The starting design is a nanobody (VHH) modelled against a putative hydrogenase-specific protease from Synergistales. Its CDR1 rests on the target's loops, CDR2 lies along a helix, and CDR3 reaches from that helix to a strand. All structures and binding effects described here are computed, not measured.

Target sequence: MNVIVLGYGNPFRTDDGVGPVGAEAIVQWLEDEGHEVTTWIGQQLLPEVVLELEGKDLAIFVDASVEQYPECFRICEVLPSADLDGLNLHTCTPGWIMHLAMQMNVNVPKMIMITISGANFDFGDSLSKLCLERMNNALESFKKYFAHIF

Starting nanobody: QLQLQESGPGLVKPSETLSLTCTVSGGSLGSSMYYWSWIRQPPGKGLEWIGHILAGVLTKYNPSLKNRVTISVDTSKNQFSLKLSSVTAADTAVYYCARIDLETREITSRGQGTLVTVSS

In silico complex, binder last:
Amino acid sequence: MNVIVLGYGNPFRTDDGVGPVGAEAIVQWLEDEGHEVTTWIGQQLLPEVVLELEGKDLAIFVDASVEQYPECFRICEVLPSADLDGLNLHTCTPGWIMHLAMQMNVNVPKMIMITISGANFDFGDSLSKLCLERMNNALESFKKYFAHIF
Amino acid sequence: QLQLQESGPGLVKPSETLSLTCTVSGGSLGSSMYYWSWIRQPPGKGLEWIGHILAGVLTKYNPSLKNRVTISVDTSKNQFSLKLSSVTAADTAVYYCARIDLETREITSRGQGTLVTVSS
């Protein structure tokens, strides 16, 4: 498949940097499985990301959350959202990106969101050990999810 | 002030393992912002990426070298290392360690380089 993996977050906020690092881990695994993979890294999603979706079979978004999920991560399919949740927050979400892509008649691939619960969001440039463990657990769960869906 | 310094033997015999160490001062090898990388320049040729480590845990290697390369970290000394096995004369090069920005993919700092000659 032709896959794009998008990792985002603020690398100066400890576990908020897990998006980019998690994205690289997903990319490495997908490449080892024989897929063609594009990597997109940023501190936050931007509207121009819509242009990166063109010609892709799958888009995977990787981010941190302050929310403490039961497994300390969540993997879900992205649904389009006209809700401008970031209207007052100045950020784009994957659902909003999907909605924008559909309005622009960009051929929208299947979109998956991997969210990892951060343990520490203080100032710091390295992931906590706990967040690295959560990231590894999310990666292993993603491998099973991927095999089930494809 | 970030500084990177390569160290290791300058002469390696064919079929043996080339081993280099990069000592980093003024930066953290566990940073989620940077690839800590090995690159080399054979005589009269361009730069070749060997591999890197990200966040102290994720390694990636040049596919043309993948079977022969190992990159590892010693966090207690703030050092990362290259091992390249089964060397031949084609592996003679100036070897650099480098810090590459994860987002921009640009070299932000590089060591002075160390010549490694593969010769009997």

Residues are numbered sequentially along each chain, not by an antibody scheme. In CDR1, the backbones of G30 and S32 hydrogen-bond to target S126 and D125 respectively, M33 lies against target P11 and F12, and Y35 both touches and hydrogen-bonds to target E24. In CDR2, L54, A55, V57 and L58 cover a largely nonpolar patch formed by target V21, E24, A25 and L132. Further along, the backbone of binder T59 bonds to target Q28, while binder K60 and framework K66 form salt bridges with target E31 and D32. From CDR3, L102 and E103 meet target I41, and L102 also touches target E24.

## Step 1: K60->R

This CDR2 replacement is predicted to be neutral. Arginine keeps lysine's salt bridge with target E31 and also leans on target Q28. Either positive side chain seems to serve, and the starting design remains the best design so far.

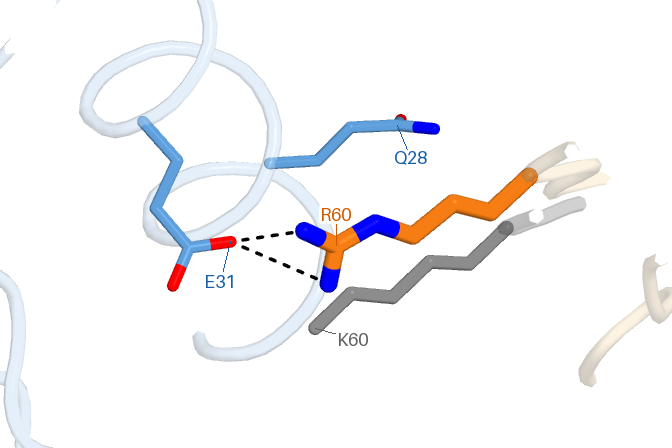
Binder K60->R beside target Q28 and E31, with the old side chain in gray, the new one in orange and target residues in blue. Each close-up shows one of several predicted models, with close polar atoms joined by dashes; only those that persist from model to model count as bonds in the text.

## Step 2: S31->N

In CDR1, S31->N is predicted to be deleterious. Serine only grazes target D125 and S126, and asparagine does little more, but its neighbours shift. Binder G30 and S32 lose their backbone hydrogen bonds to that loop, while binder M33 takes over the bond to D125 and leaves target F12 for G17 and V21. The cost probably comes from this reseating of CDR1, and serine stays.

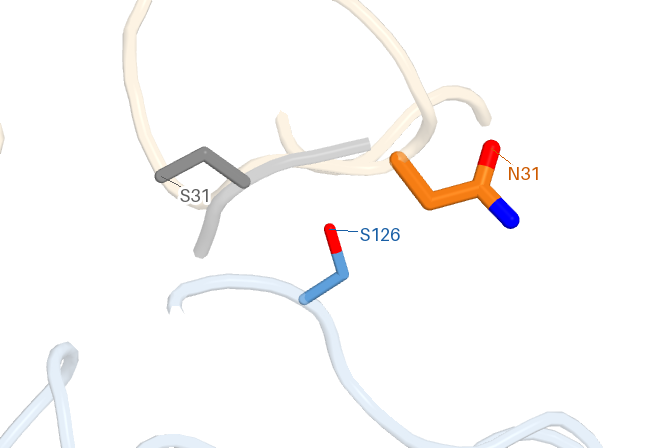
Binder S31->N near target S126, with the old binder laid onto the new pose.

## Step 3: Y35->F

Removing a hydroxyl from CDR1 with Y35->F is predicted to be beneficial. The ring still rests on target E24, although the hydrogen bond is gone. Elsewhere, binder S31 gains a backbone hydrogen bond to target S126, and binder S32 settles against target L127. A polar group must shed water to enter an interface, so the hydroxyl's bond may not have repaid that cost. F35 is carried forward.

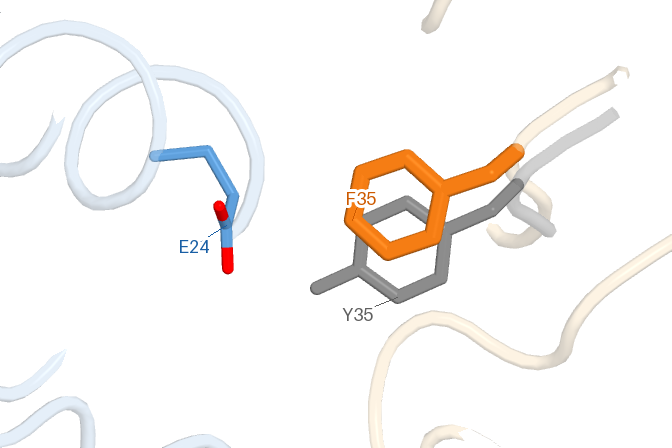
Binder Y35->F against target E24.

## Step 4: S28->T, L102->F and R105->E

Together, S28->T in CDR1 and L102->F and R105->E in CDR3 are predicted to be strongly deleterious. Threonine, like serine, only brushes target D125 and S126. Phenylalanine keeps leucine's contacts with target P20 and E24 and reaches I41, which binder E103 lets go. Binder R105 forms a salt bridge with target E24, whereas glutamate finds no lasting partner. Reversing a charge beside an acidic residue is a likely cause, though its effect is not isolated. None of the three is kept.

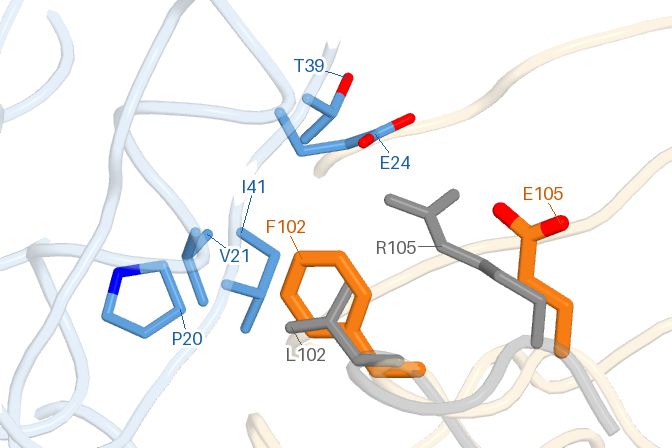
Binder L102->F and R105->E with target P20, V21, E24, T39 and I41.

## Step 5: K60->R

Tried again, now alongside F35, K60->R is still predicted to be neutral. Arginine extends lysine's pairing with target E31 to D32 and touches target Q28. Salt bridges exposed to water often add little, which may be the case here. Lysine stays.

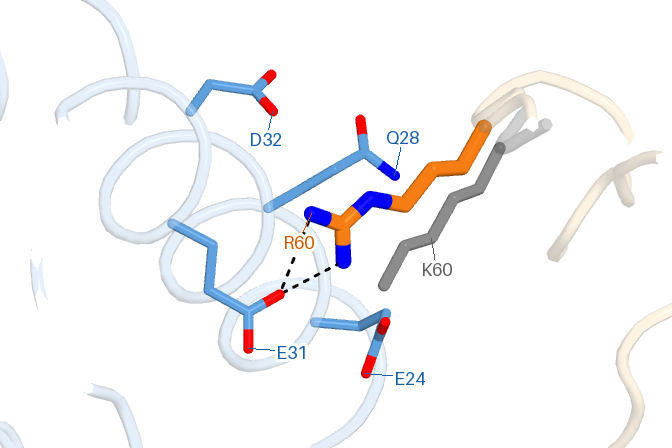
Binder K60->R with target E24, Q28, E31 and D32.

## Step 6: T59->H

The CDR2 replacement T59->H is predicted to be neutral. Both residues hydrogen-bond to target Q28 through the backbone, so the side chain appears to matter little. The best design so far is unchanged.

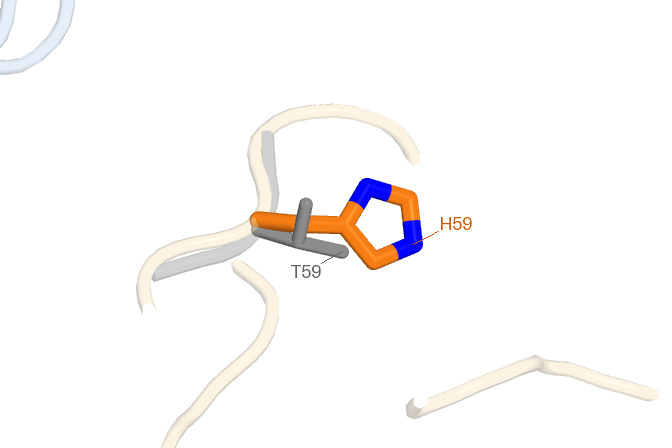
Binder T59->H, with no target residue close enough to be drawn.

## Step 7: S32->L

Back in CDR1, S32->L is predicted to be deleterious. Leucine keeps the backbone bond to target D125 and the contact with L127, and spreads onto target P11, G17, D125 and S126. However, it cannot make serine's side-chain hydrogen bond to the D125 backbone, and binder G30 and S31 lose their bonds to target S126. Extra nonpolar contact seems a poor trade for this polar network, and serine is retained.

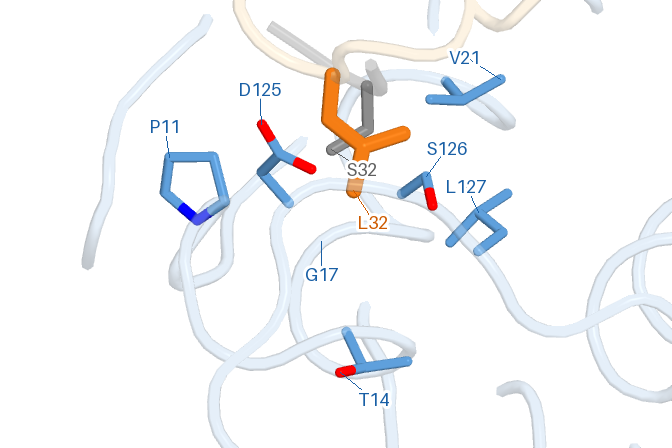
Binder S32->L among target P11, T14, G17, V21, D125, S126 and L127.

## Step 8: L54->R

L54->R in CDR2 is predicted to be strongly deleterious. Leucine sits on target V21 and E24, but the arginine variant cannot be placed reliably, so its contacts are unknown. Although target E24 offers an opposite charge, a long, charged side chain may fit poorly against the nonpolar V21. Leucine stays.

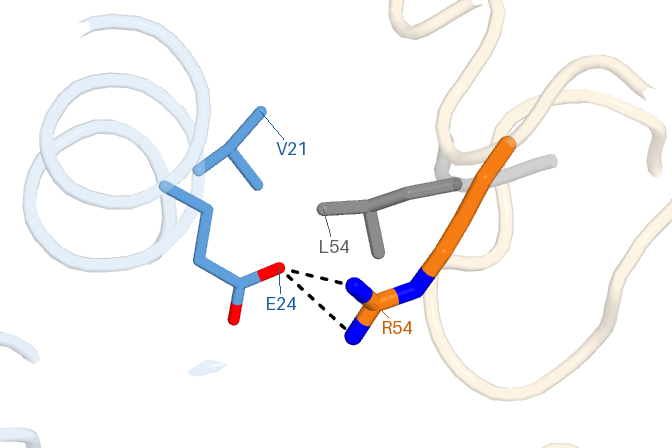
Binder L54->R with target V21 and E24.

## Step 9: M33->A

Shortening a CDR1 side chain with M33->A is predicted to be beneficial. Alanine still touches target P11 and F12. Binder S28 gains a hydrogen bond to target S126, binder S32 gains one to the backbone of target P11, and binder K60 meets target Q28, although binder S31 loses its bond to S126. The smaller residue plausibly lets the loop seat more comfortably. A33 joins F35 in the best design so far.

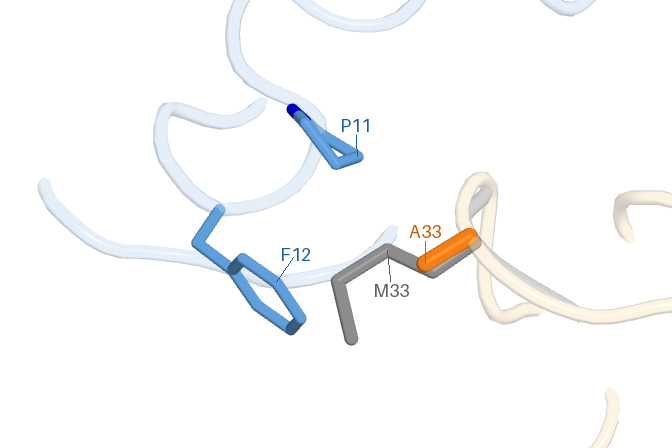
Binder M33->A against target P11 and F12.

## Step 10: S28->R, L54->F and L58->I

The combination of S28->R in CDR1 with L54->F and L58->I in CDR2 is predicted to be strongly deleterious. Arginine exchanges serine's hydrogen bond to target S126 for a salt bridge with D125. Phenylalanine keeps leucine's partners, target V21 and E24, while isoleucine holds target A25 but moves from E24 to V21. Meanwhile, binder S32 loses its side-chain bonds to the backbones of target P11 and D125, and its contact with L127. That disruption may contribute, but no single replacement can be blamed, and all are dropped.

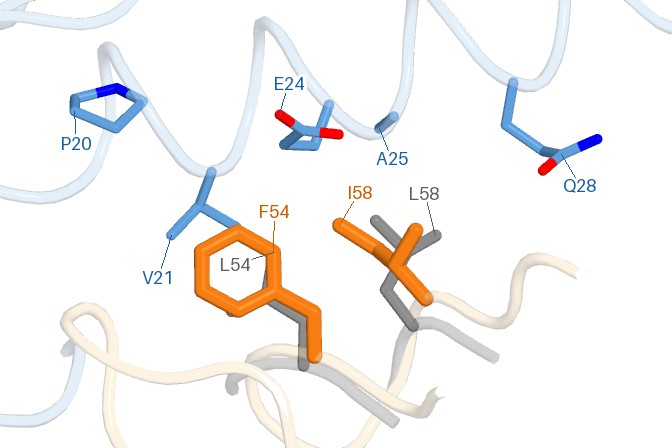
Binder L58->I and L54->F with target P20, V21, E24, A25 and Q28.

## Step 11: S28->N, G30->T and E106->K

Together, S28->N and G30->T in CDR1 and E106->K in CDR3 are predicted to be beneficial. Where serine bonds only to target S126, asparagine bonds to both D125 and S126. Threonine keeps glycine's backbone bond to target S126 and adds another through its hydroxyl, though binder S32 gives up its side-chain bond to target D125. Binder position 106 has no stable contact before or after. The added hydrogen bonds are a plausible explanation, but a longer-range effect of the charge change cannot be excluded. All three are carried forward.

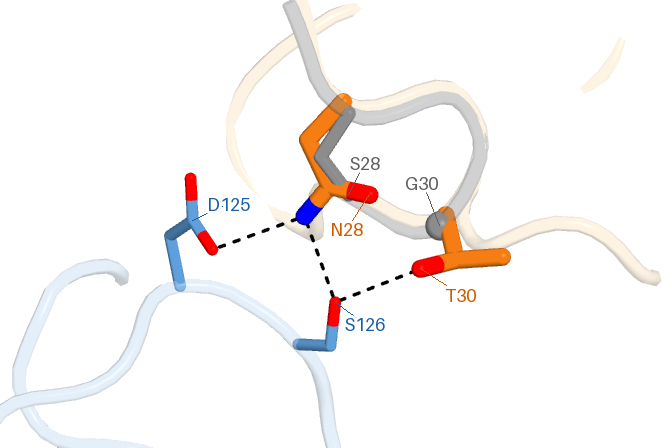
Binder S28->N and G30->T beside target D125 and S126.

## Step 12: N28->W, A33->L and L58->F

Enlarging three side chains, with N28->W and A33->L in CDR1 and L58->F in CDR2, is predicted to be strongly deleterious. Tryptophan forfeits asparagine's hydrogen bonds and merely skims target D125. Leucine adds target D125 to alanine's contacts, and phenylalanine leaves target E24 to span V21, A25, L132, M135 and N136. Binder S32 loses its bond to target P11 and its contact with L127, and binder A55 parts from target V21. The added bulk may displace these neighbours, though the separate effects are unknown. The set is discarded.

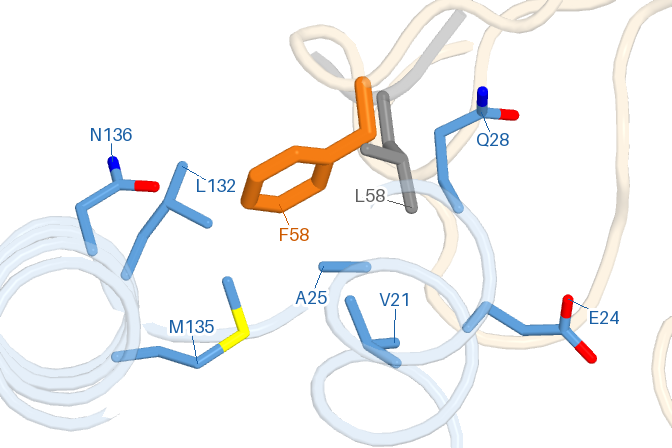
Binder L58->F among target V21, E24, A25, Q28, L132, M135 and N136.

## Step 13: L58->G

Removing this CDR2 side chain is predicted to be deleterious. Leucine covers target E24 and A25, whereas glycine makes no lasting contact. Binder V57 picks up target A25 and binder S31 bonds to target D125, but binder N28 loses its hold on D125 and S126. Leucine therefore seems both to cover the helix and to steady the wider pose, and it stays.

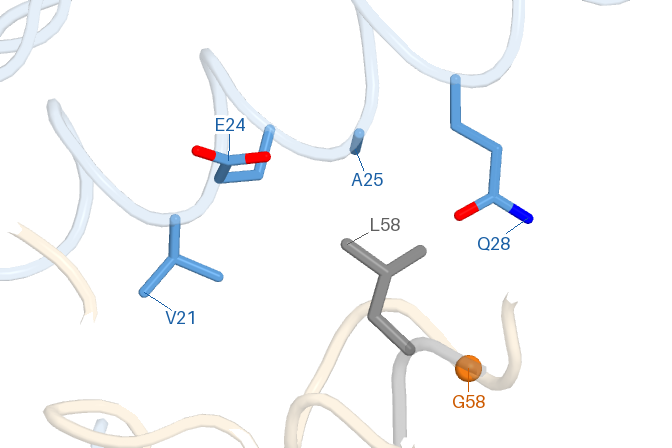
Binder L58->G with target V21, E24, A25 and Q28.

## Step 14: T59->S

T59->S in CDR2 is predicted to be neutral. As with histidine, the backbone bond to target Q28 survives, again suggesting a tolerant position. The best design so far keeps threonine.

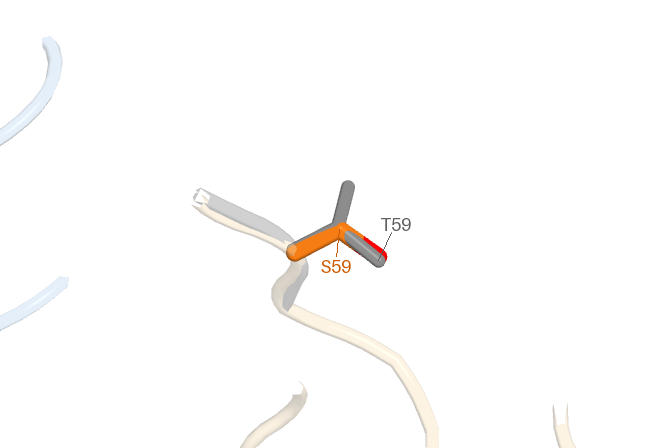
Binder T59->S, with no target residue near enough to be drawn.

## Step 15: S31->G, S32->Y and L58->G

Combining S31->G and S32->Y in CDR1 with L58->G in CDR2 is predicted to be strongly deleterious. Beforehand, binder S31 only grazes the target, S32 nestles among target P11, D125 and L127, and L58 covers the helix. The variant has no trustworthy placement, so new contacts cannot explain the result. L58->G is unfavorable alone, and tyrosine may be too large for binder position 32, but their shares are uncertain. None is kept.

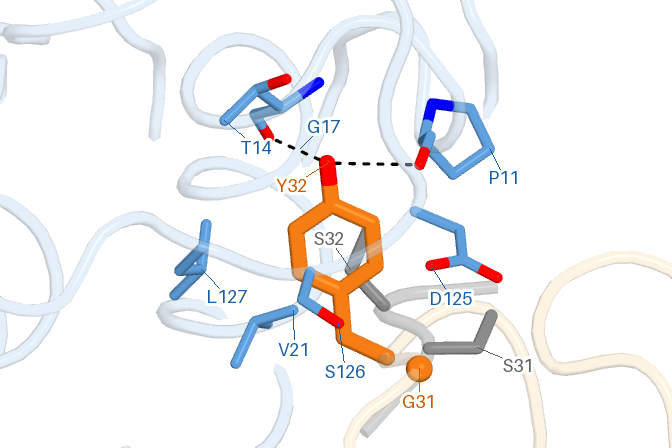
Binder S32->Y and S31->G with target P11, T14, G17, V21, D125, S126 and L127.

## The resulting design

The best design overall carries S28->N, G30->T, M33->A, Y35->F and E106->K. Together they are predicted to be strongly beneficial relative to the start, and the interface is modelled with confidence.

Final nanobody: QLQLQESGPGLVKPSETLSLTCTVSGGNLTSSAYFWSWIRQPPGKGLEWIGHILAGVLTKYNPSLKNRVTISVDTSKNQFSLKLSSVTAADTAVYYCARIDLETRKITSRGQGTLVTVSS

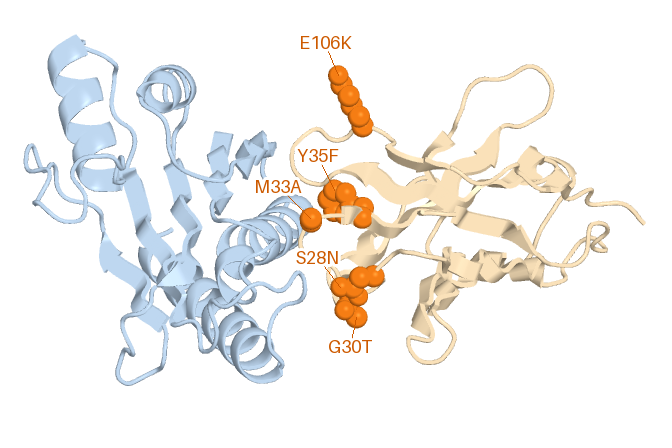
The whole final complex, with the target in pale blue, the binder in pale orange and side chains that differ from the start as orange spheres.

## What this target wants from a binder

In CDR1, the predictions favor compact polar residues facing the target's D125 to L127 loop, as binder N28, T30 and S32 do. They prefer alanine to methionine at binder position 33, against target P11 and F12, and phenylalanine to tyrosine at position 35, against target E24.

Along the helix, they favor keeping binder L54, A55 and L58 as nonpolar cover for target V21, E24 and A25, with L102 and E103 reaching target I41. Positive side chains at binder positions 60 and 105 complement target E31 and E24. Binder position 59 works through its backbone and accepts both alternatives tried.

The predictions argue against leucine at binder position 32, asparagine at 31, arginine at 54 and glycine at 58. Large residues at 28 and a negative charge at 105 are also suspect, though they appear only in combinations. Added contacts are no guarantee of a better predicted binder, especially when they displace the hydrogen bonds of CDR1.